# Shaping a minibinder against a tail protein

A single tryptophan occurs in the sequence shown here for the target, a tail protein. It lies on a strand, in a site that also takes in a helix, a loop and a second strand.

Target sequence: MTFETIINTANARATALGKTLIFGDTAVQNVAANELSEDFFTLDVTTGSYTDTNVPGSSAYTVVIRCMGTSAYMRDDGLEIATLIRTDRLLHEMLKSFICGYEIGSLRIAKVQNQYDTIKSGWEATFDVYKYGA

The binder was a helical miniprotein of 63 residues.

Starting sequence: SEEDFSFSQQFLLDLLRDMPKDDPEKAVAAKRLLKSQGDEDLFEAFMDYVREDLGDEYEEVLQ

Co-folded model of the target and the binder:
């Protein structure tokens, strides 16, 4: 239900933005990224034991979304900056679907560079989605 | 002040400032996130933006 809805939201938005979505942890992401030359999203979802709510028995999913692109890290600062700018804007558009569609919290953003065997760079958002939020 | 914000806070503030520009109801979604985030400085920075740059229509929606 909520888990499936999170996946469907991310898929729908990635499709609207014309980008591939990879669902899985870092190992899955690494394998799938081997076949990608364009910017892409990743989604990983875990169940958190976060119960700091007014609703007894409530819990949250922890959602990790990345937007990643081909890196020029340490080879060409201009191209690396361009990748970071591009993936930042894509991540903003993806996050709007979650901010508008769910009750979320604890949103944190980190730059992630030189990732995977194929060397990707971009941004990672981590946030909680509450089961009882609309 | 915004000069003291971490990178993550500034990223989020930029996102939340951009959301309402095309739809006042998106300001409601931004406020909802800020309430759950618990960061009072970030909340005030967003509300200052609403008051100074967006105006009365948006303020009314957020009441």
């Amino acid at each position: 239900m909520t888990f499936e809805t999170i996946i469907n939201t991310a898929n729908a938005r990635a499709t609207a933005l014309g980008k591939t979505l990879i669902f899985g942890d870092t190992a899955v992401q690494n394998v799938a990224a081997n076949e990608l030359s364009e910017d892409f999203f990743t989604l990983d979802v875990t169940t958190g034991s976060y119960t700091d709510t007014n609703v007894p028995g409530s819990s949250a999913y922890t959602v990790v979304i990345r937007c990643m692109g081909t890196s020029a890290y340490m080879r060409d600062d201009g191209l690396e900056i361009a990748t970071l700018i591009r993936t930042d804007r894509l991540l903003h558009e993806m996050l709007k679907s979650f901010i508008c569609g769910y009750e979320i919290g604890s949103l944190r953003i980190a730059k992630v560079q030189n990732q995977y065997d194929t060397i990707k760079s971009g941004w990672e958002a981590t946030f909680d989605v509450y089961k009882y939020g609309a | 002040s915004e000069e003291d914000f971490s990178f993550s806070q500034q990223f989020l503030l930029d996102l939340l400032r951009d959301m309402p520009k095309d739809d006042p109801e998106k300001a409601v979604a931004a406020k909802r996130l800020l309430k759950s985030q618990g960061d009072e400085d970030l909340f005030e920075a967003f509300m200052d933006y609403v008051r100074e740059d967006l105006g009365d229509e948006y303020e009314e929606v957020l009441q």

Every structure and binding outcome described here was predicted by a computer model, and none was measured. Each candidate was made from the best design so far, called the baseline, and compared with it. The starting design, which could not be placed on the target with confidence, served as the first baseline.

## Along the target's loop

The first candidate, L12I in the binder's first helix, came out far ahead in the prediction. The binder now took up a definite position, with I12 resting against target L107. Isoleucine is as large as leucine but branches closer to the backbone, so shape may have made the difference, although there was no reliable starting pose to compare. L12I was carried forward.

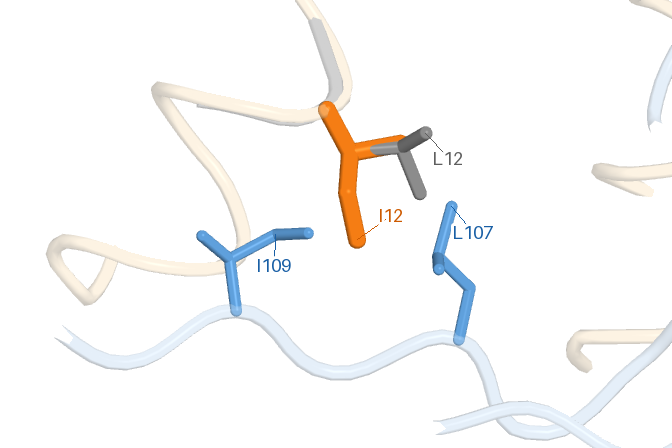
L12I is shown beside target L107 and I109, with the old side chain gray, the new one orange and the target's residues blue. Dashes in these pictures mark polar contacts in a single prediction; only those that persist from model to model count as bonds in the text.

L33F+L42V, in the second and third helices, ranked worse and was dropped. F33 kept the leucine's contacts with target I99 and I104 and added L107, while position 42 had no lasting target contact in either form. Elsewhere, binder S8 lost its packing against target I109, and binder A29 and R32 lost their contacts with target I99. Those losses may have outweighed the gain, but neither change could be blamed alone.

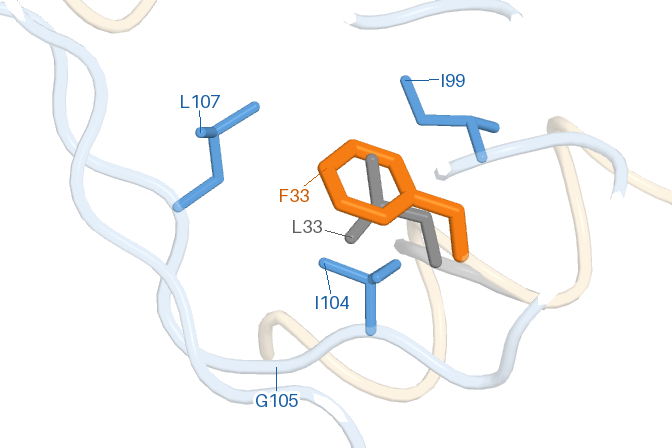
L33F is shown with target I99, I104, G105 and L107.

Q37S, in the second helix, was predicted to be harmful. The glutamine had lain against target S106 and L107 and hydrogen-bonded to their backbone. Serine held no such contact, and binder A29 also parted from target C100. An exposed loop backbone offers hydrogen bonds only to a side chain that can reach it, and serine was probably too short. Q37 stayed.

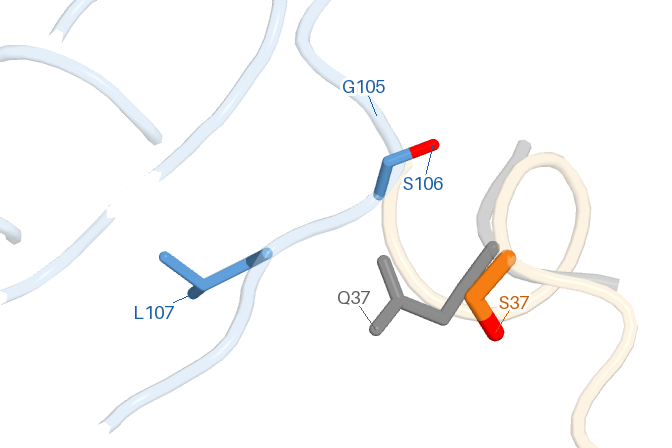
Q37S appears beside target G105, S106 and L107.

L33R fell far behind in the prediction and was discarded. L33 had nestled against target I99 and I104, whereas the arginine variant could not be placed reliably. Burying a charge among hydrophobic side chains strips away its water without supplying a partner, which is a likely explanation.

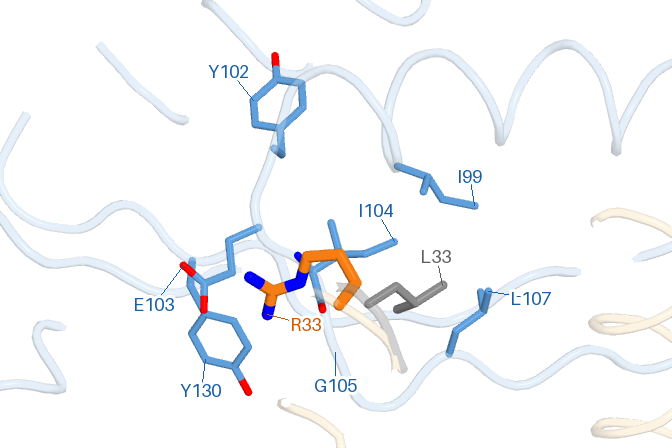
L33R is laid onto the earlier design's pose, near target I99, I104 and L107.

D22E+S36N ranked better and became the baseline. In the first helix, D22 had made no consistent contact, but the longer E22 lay against target K96 and formed a salt bridge with it, despite approaching the target's like-charged E93. In the second helix, N36 kept the serine's hydrogen bond to the backbone of target I104 and added one to E103. Binder F11 also met target W123, and binder R32 formed a salt bridge with target E103. Both changes extended a polar side chain toward a partner, and either or both could have helped.

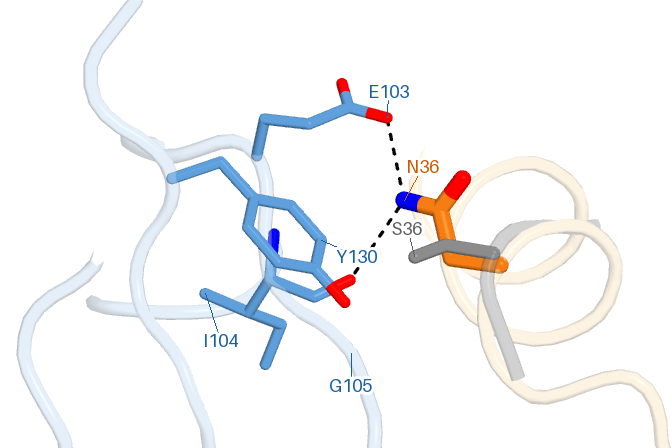
S36N is drawn with target E103, I104, G105 and Y130.

With D18R+N36L, the design ranked far worse, and the pair was rejected. D18, in the first helix, had formed a salt bridge with target K96 close to E93, and N36 had hydrogen-bonded to the target's loop. The variant had no trustworthy placement. Arginine might be repelled by K96, and a leucine side chain cannot form hydrogen bonds, so either change could have been responsible.

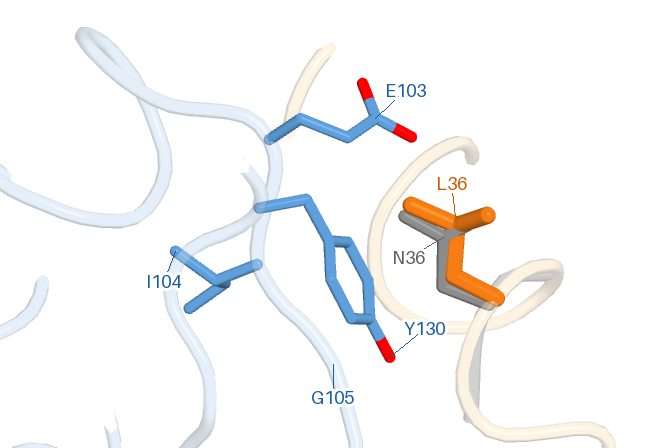
N36L is overlaid on the earlier design's pose, beside target E103, I104 and Y130.

Q37T came out behind in the prediction, so the glutamine remained. Threonine only grazed target G105, S106 and L107, without the glutamine's hydrogen bonds to the backbone. Like serine, it is polar but short, which again suggested that this position needed reach.

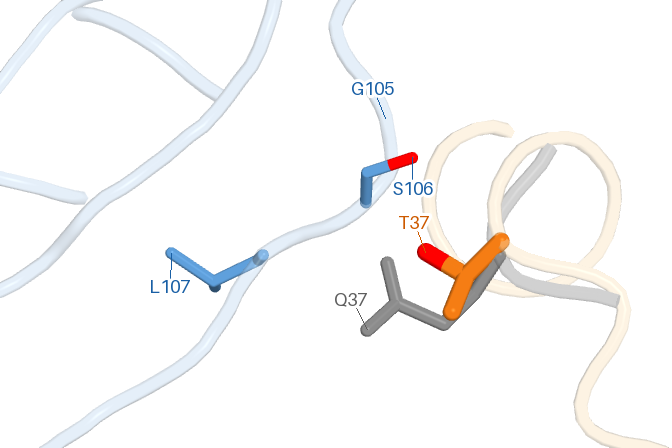
Q37T is shown next to target G105, S106 and L107.

## Around the charged edge of the target's helix

The prediction rated E22Y as harmful, and it was set aside. The glutamate had packed and paired with target K96, whereas tyrosine found no regular partner. Binder F11 also left target W123, and binder R32 lost its salt bridge to target E103. Relief from the like charge of target E93 apparently did not make up for these losses.

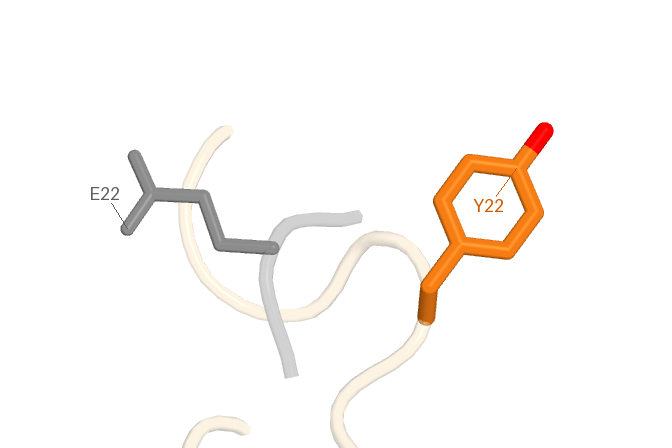
E22Y is shown with the old binder laid onto the new pose and no target residue near enough to draw.

E22L also ranked worse, leaving E22 in place. Leucine gave up both the packing and the salt bridge with target K96 and made no lasting contact instead. With an aromatic and an aliphatic replacement both behind, the likely lesson was that this position benefited from a negative charge that could reach the lysine.

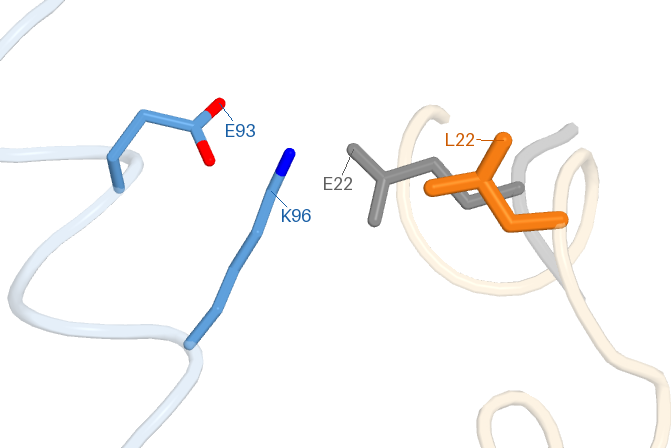
E22L appears with target E93 and K96.

K26E, a charge reversal in the second helix, was predicted to be harmful and was not kept. Both side chains rested on target C100, but in the variant, binder E22 lost its contacts with target K96 and no longer lay near E93. A new negative charge close to E22 may have displaced it. A change can preserve its own contact and still cost a neighbor's.

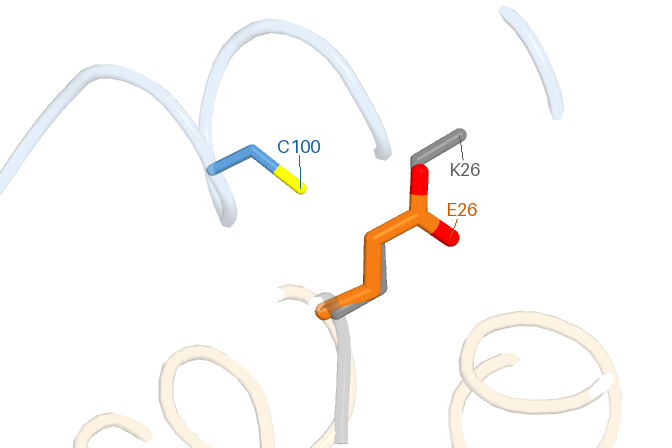
K26E is drawn beside target C100.

D18W+M19I, both in the first helix, came out far behind in the prediction and was discarded. W18 lay on target K96 and C100 in place of the aspartate's salt bridge, while I19 lost the methionine's packing on target K96 and I99. Binder F11 gained a backbone hydrogen bond to target H92 and a contact with L95 but left W123, and binder E22 stopped packing on target K96. The missing charge, the added bulk or isoleucine's shorter reach could each have contributed.

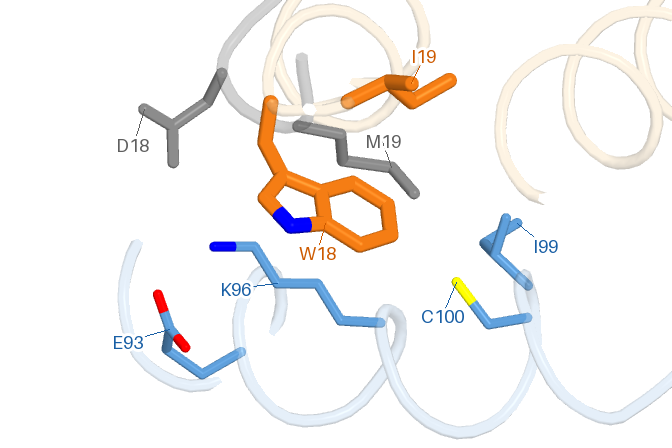
M19I and D18W are shown with target E93, K96, I99 and C100.

P20A was predicted to be helpful and joined the baseline. Neither residue was in regular contact with the target, and the contacts did not explain the gain: binder F11 left target W123, binder E22 stopped packing on target K96, and binder R32 lost its salt bridge to target E103. Proline lacks the backbone hydrogen that helices use for bonding, whereas alanine favors helices, so the change may have steadied the first helix.

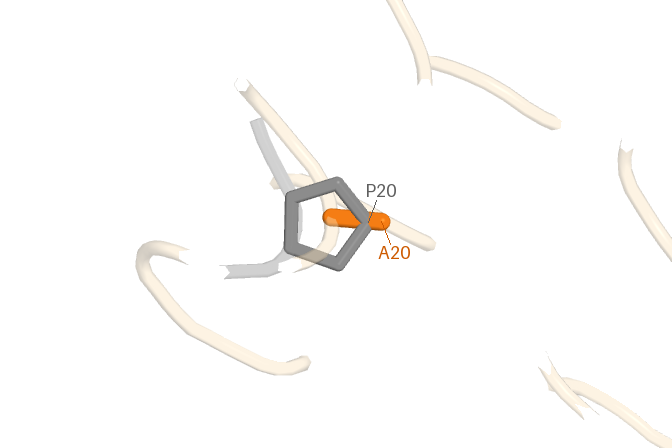
P20A is shown with no target residue close enough to be drawn.

## Between the target's helix, loop and strands

F11W+I12W, in the first helix, ranked worse and was dropped. W11 kept the phenylalanine's packing on target D88, L91, H92 and I109, adding L95 and a hydrogen bond to D88. W12 spread from target L107 onto L95, R108, I109 and A125. However, binder S8 and N36 lost their hydrogen bonds to the backbones of target I109 and I104, respectively, and binder A29 left target I99. The larger rings may have propped the binder away from those partners.

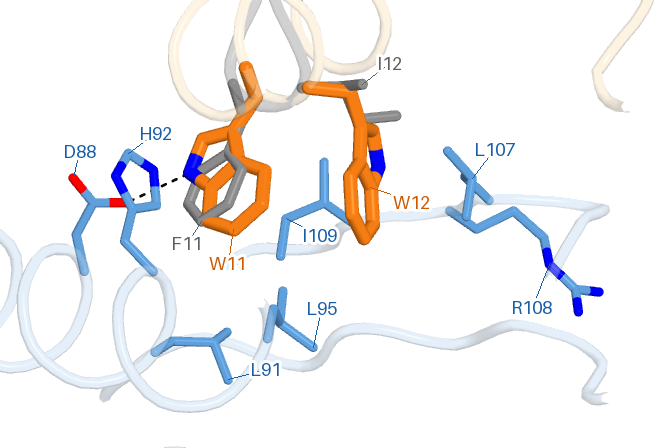
F11W and I12W appear among target D88, L91, H92, L95, L107, R108 and I109.

A29I, in the second helix, fell behind in the prediction, so alanine stayed. Isoleucine touched the same target residues, I99 and C100, while binder N36 lost its hydrogen bond to the backbone of target I104 and its packing on Y130. The extra bulk found no new partner and may have nudged the helix away from the loop.

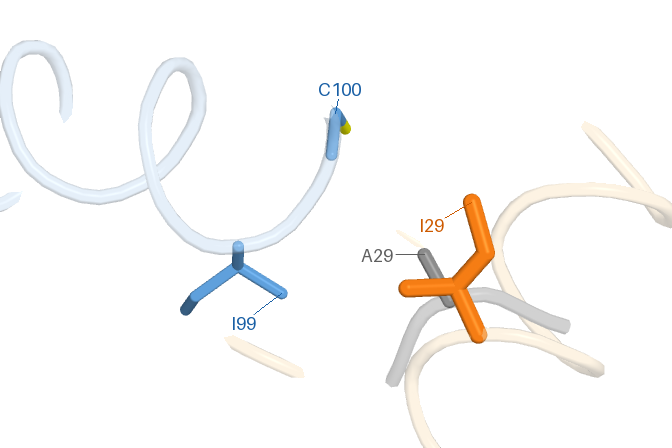
A29I is shown against target I99 and C100.

The candidate S8F+Q37V ranked far worse and was rejected. S8, in the first helix, had packed on target I109 and hydrogen-bonded to its backbone, much as Q37 had at target S106 and L107. No dependable pose emerged for the variant. Both changes put nonpolar side chains where polar ones had met the target's backbone, a plausible cause, although their shares could not be separated.

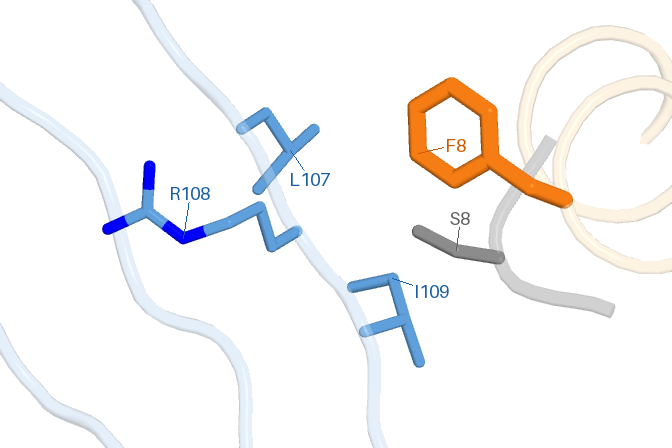
S8F is drawn with target L107, R108 and I109.

L15W was predicted to be very harmful, and the leucine was retained. From the first helix, L15 had fitted against target H92, L95, K96 and I99, of which tryptophan kept only H92 and L95. Binder F11 traded target L91 for W123, and binder I12 gained target I109. The broad, rigid ring probably suited this part of the target's helix poorly and shifted its neighbors.

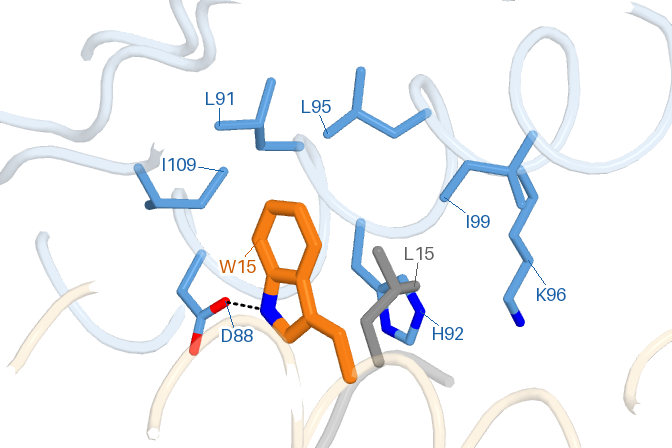
L15W is shown among target residues including H92, L95, K96 and I99.

D18A+N36F landed far behind in the prediction and was not adopted. In this baseline, D18 only brushed target H92, while N36 hydrogen-bonded to target E103 and the I104 backbone and leaned on Y130. The variant's position on the target was uncertain. Losing the asparagine's hydrogen bonds was a plausible cause, but both candidates with a nonpolar residue at 36 also changed D18, so neither isolated it.

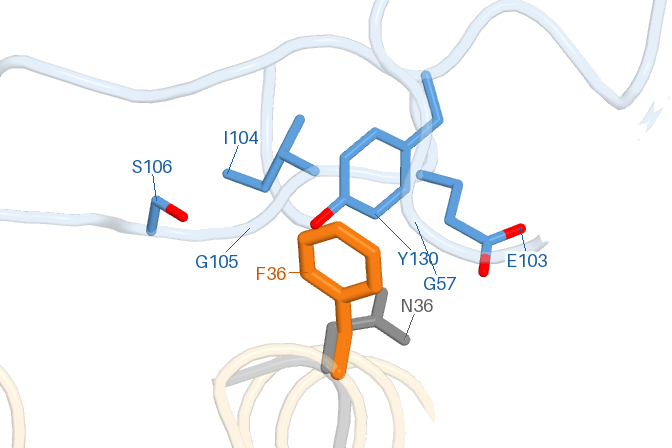
N36F is laid onto the earlier design's pose, near target E103, I104 and Y130.

F7E+L33F came out ahead in the prediction, and both changes were carried forward. In the first helix, E7 still packed on target W123, as the phenylalanine had, and added a salt bridge with target K111. F33 again added target L107 to its contacts with I99 and I104. Binder F11, I12 and E22 gained packing on target W123, I109 and K96, respectively, while binder A29 left target I99 and binder N36 lost its bond to the target's I104 backbone. L33F had ranked worse alongside L42V in an earlier baseline, so its own effect remained unclear. The new salt bridge, the wider packing or both may have helped here.

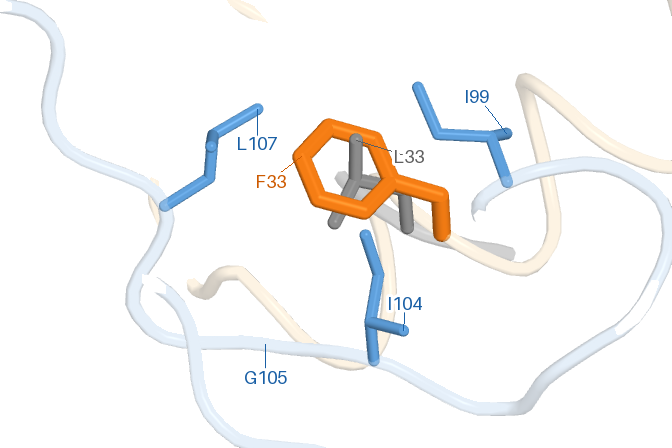
L33F appears beside target I99, I104, G105 and L107.

L16R, in the first helix, ranked far worse and was discarded. L16 had made only glancing contact with target I99, yet the variant could not be positioned with confidence. So light a contact did not explain the loss. The leucine may have supported the binder's own core, or the charge may have been poorly tolerated beside a hydrophobic patch.

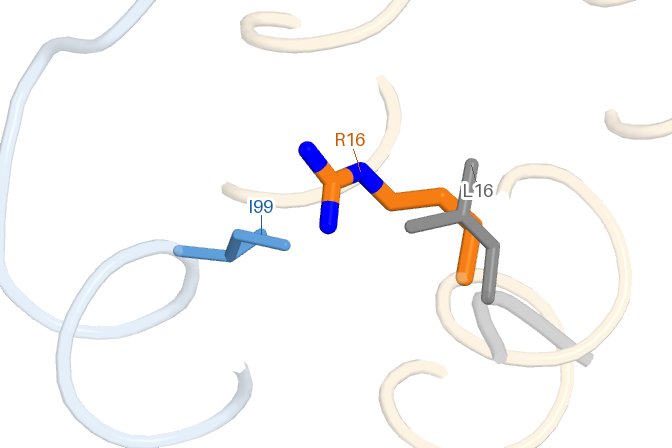
L16R is shown near target I99.

## The whole interface

The best design overall carried F7E+L12I+P20A+D22E+L33F+S36N. It ranked far better than the start, and its interface was predicted with confidence.

Final sequence: SEEDFSESQQFILDLLRDMAKEDPEKAVAAKRFLKNQGDEDLFEAFMDYVREDLGDEYEEVLQ

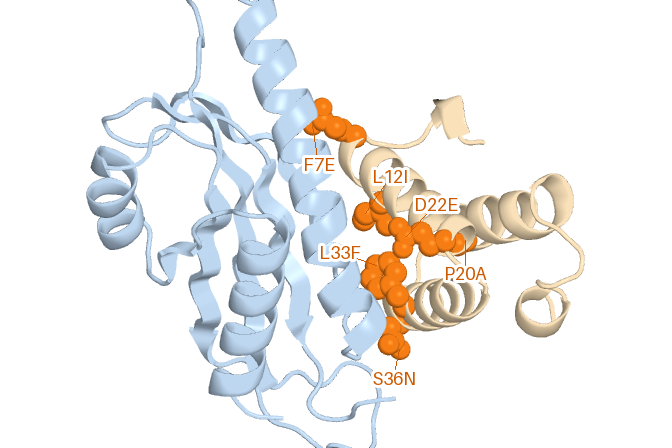
The whole final complex is shown with the target pale blue, the binder pale orange and the side chains that differ from the start as orange spheres.

The predictions favored a closely fitted hydrophobic center. On the binder's first helix, F11, I12, L15 and M19 covered a target surface that included L91, H92, L95, I99, L107, I109 and W123, with isoleucine at 12 the clearest single gain. On the second helix, they favored a small residue at 29 against target C100 and a hydrophobic one at 33 against target I99, I104 and L107.

Around that center, the favored designs had polar side chains long enough to reach their partners. Binder E7 paired with target K111, and binder D18 and E22 with target K96. Binder S8 and Q37 hydrogen-bonded to the target's backbone, and binder N36 to target E103. Several of these were changed only in pairs, so their individual worth was less certain. Away from the contacts, alanine was preferred to proline at binder position 20.

The predictions argued against arginine at binder positions 16 and 33, extra bulk at 15 or 29, tryptophans at 11 and 12 together, shorter side chains at 37 and uncharged ones at 22. Added packing was most promising when the surrounding hydrogen bonds and salt bridges largely survived it.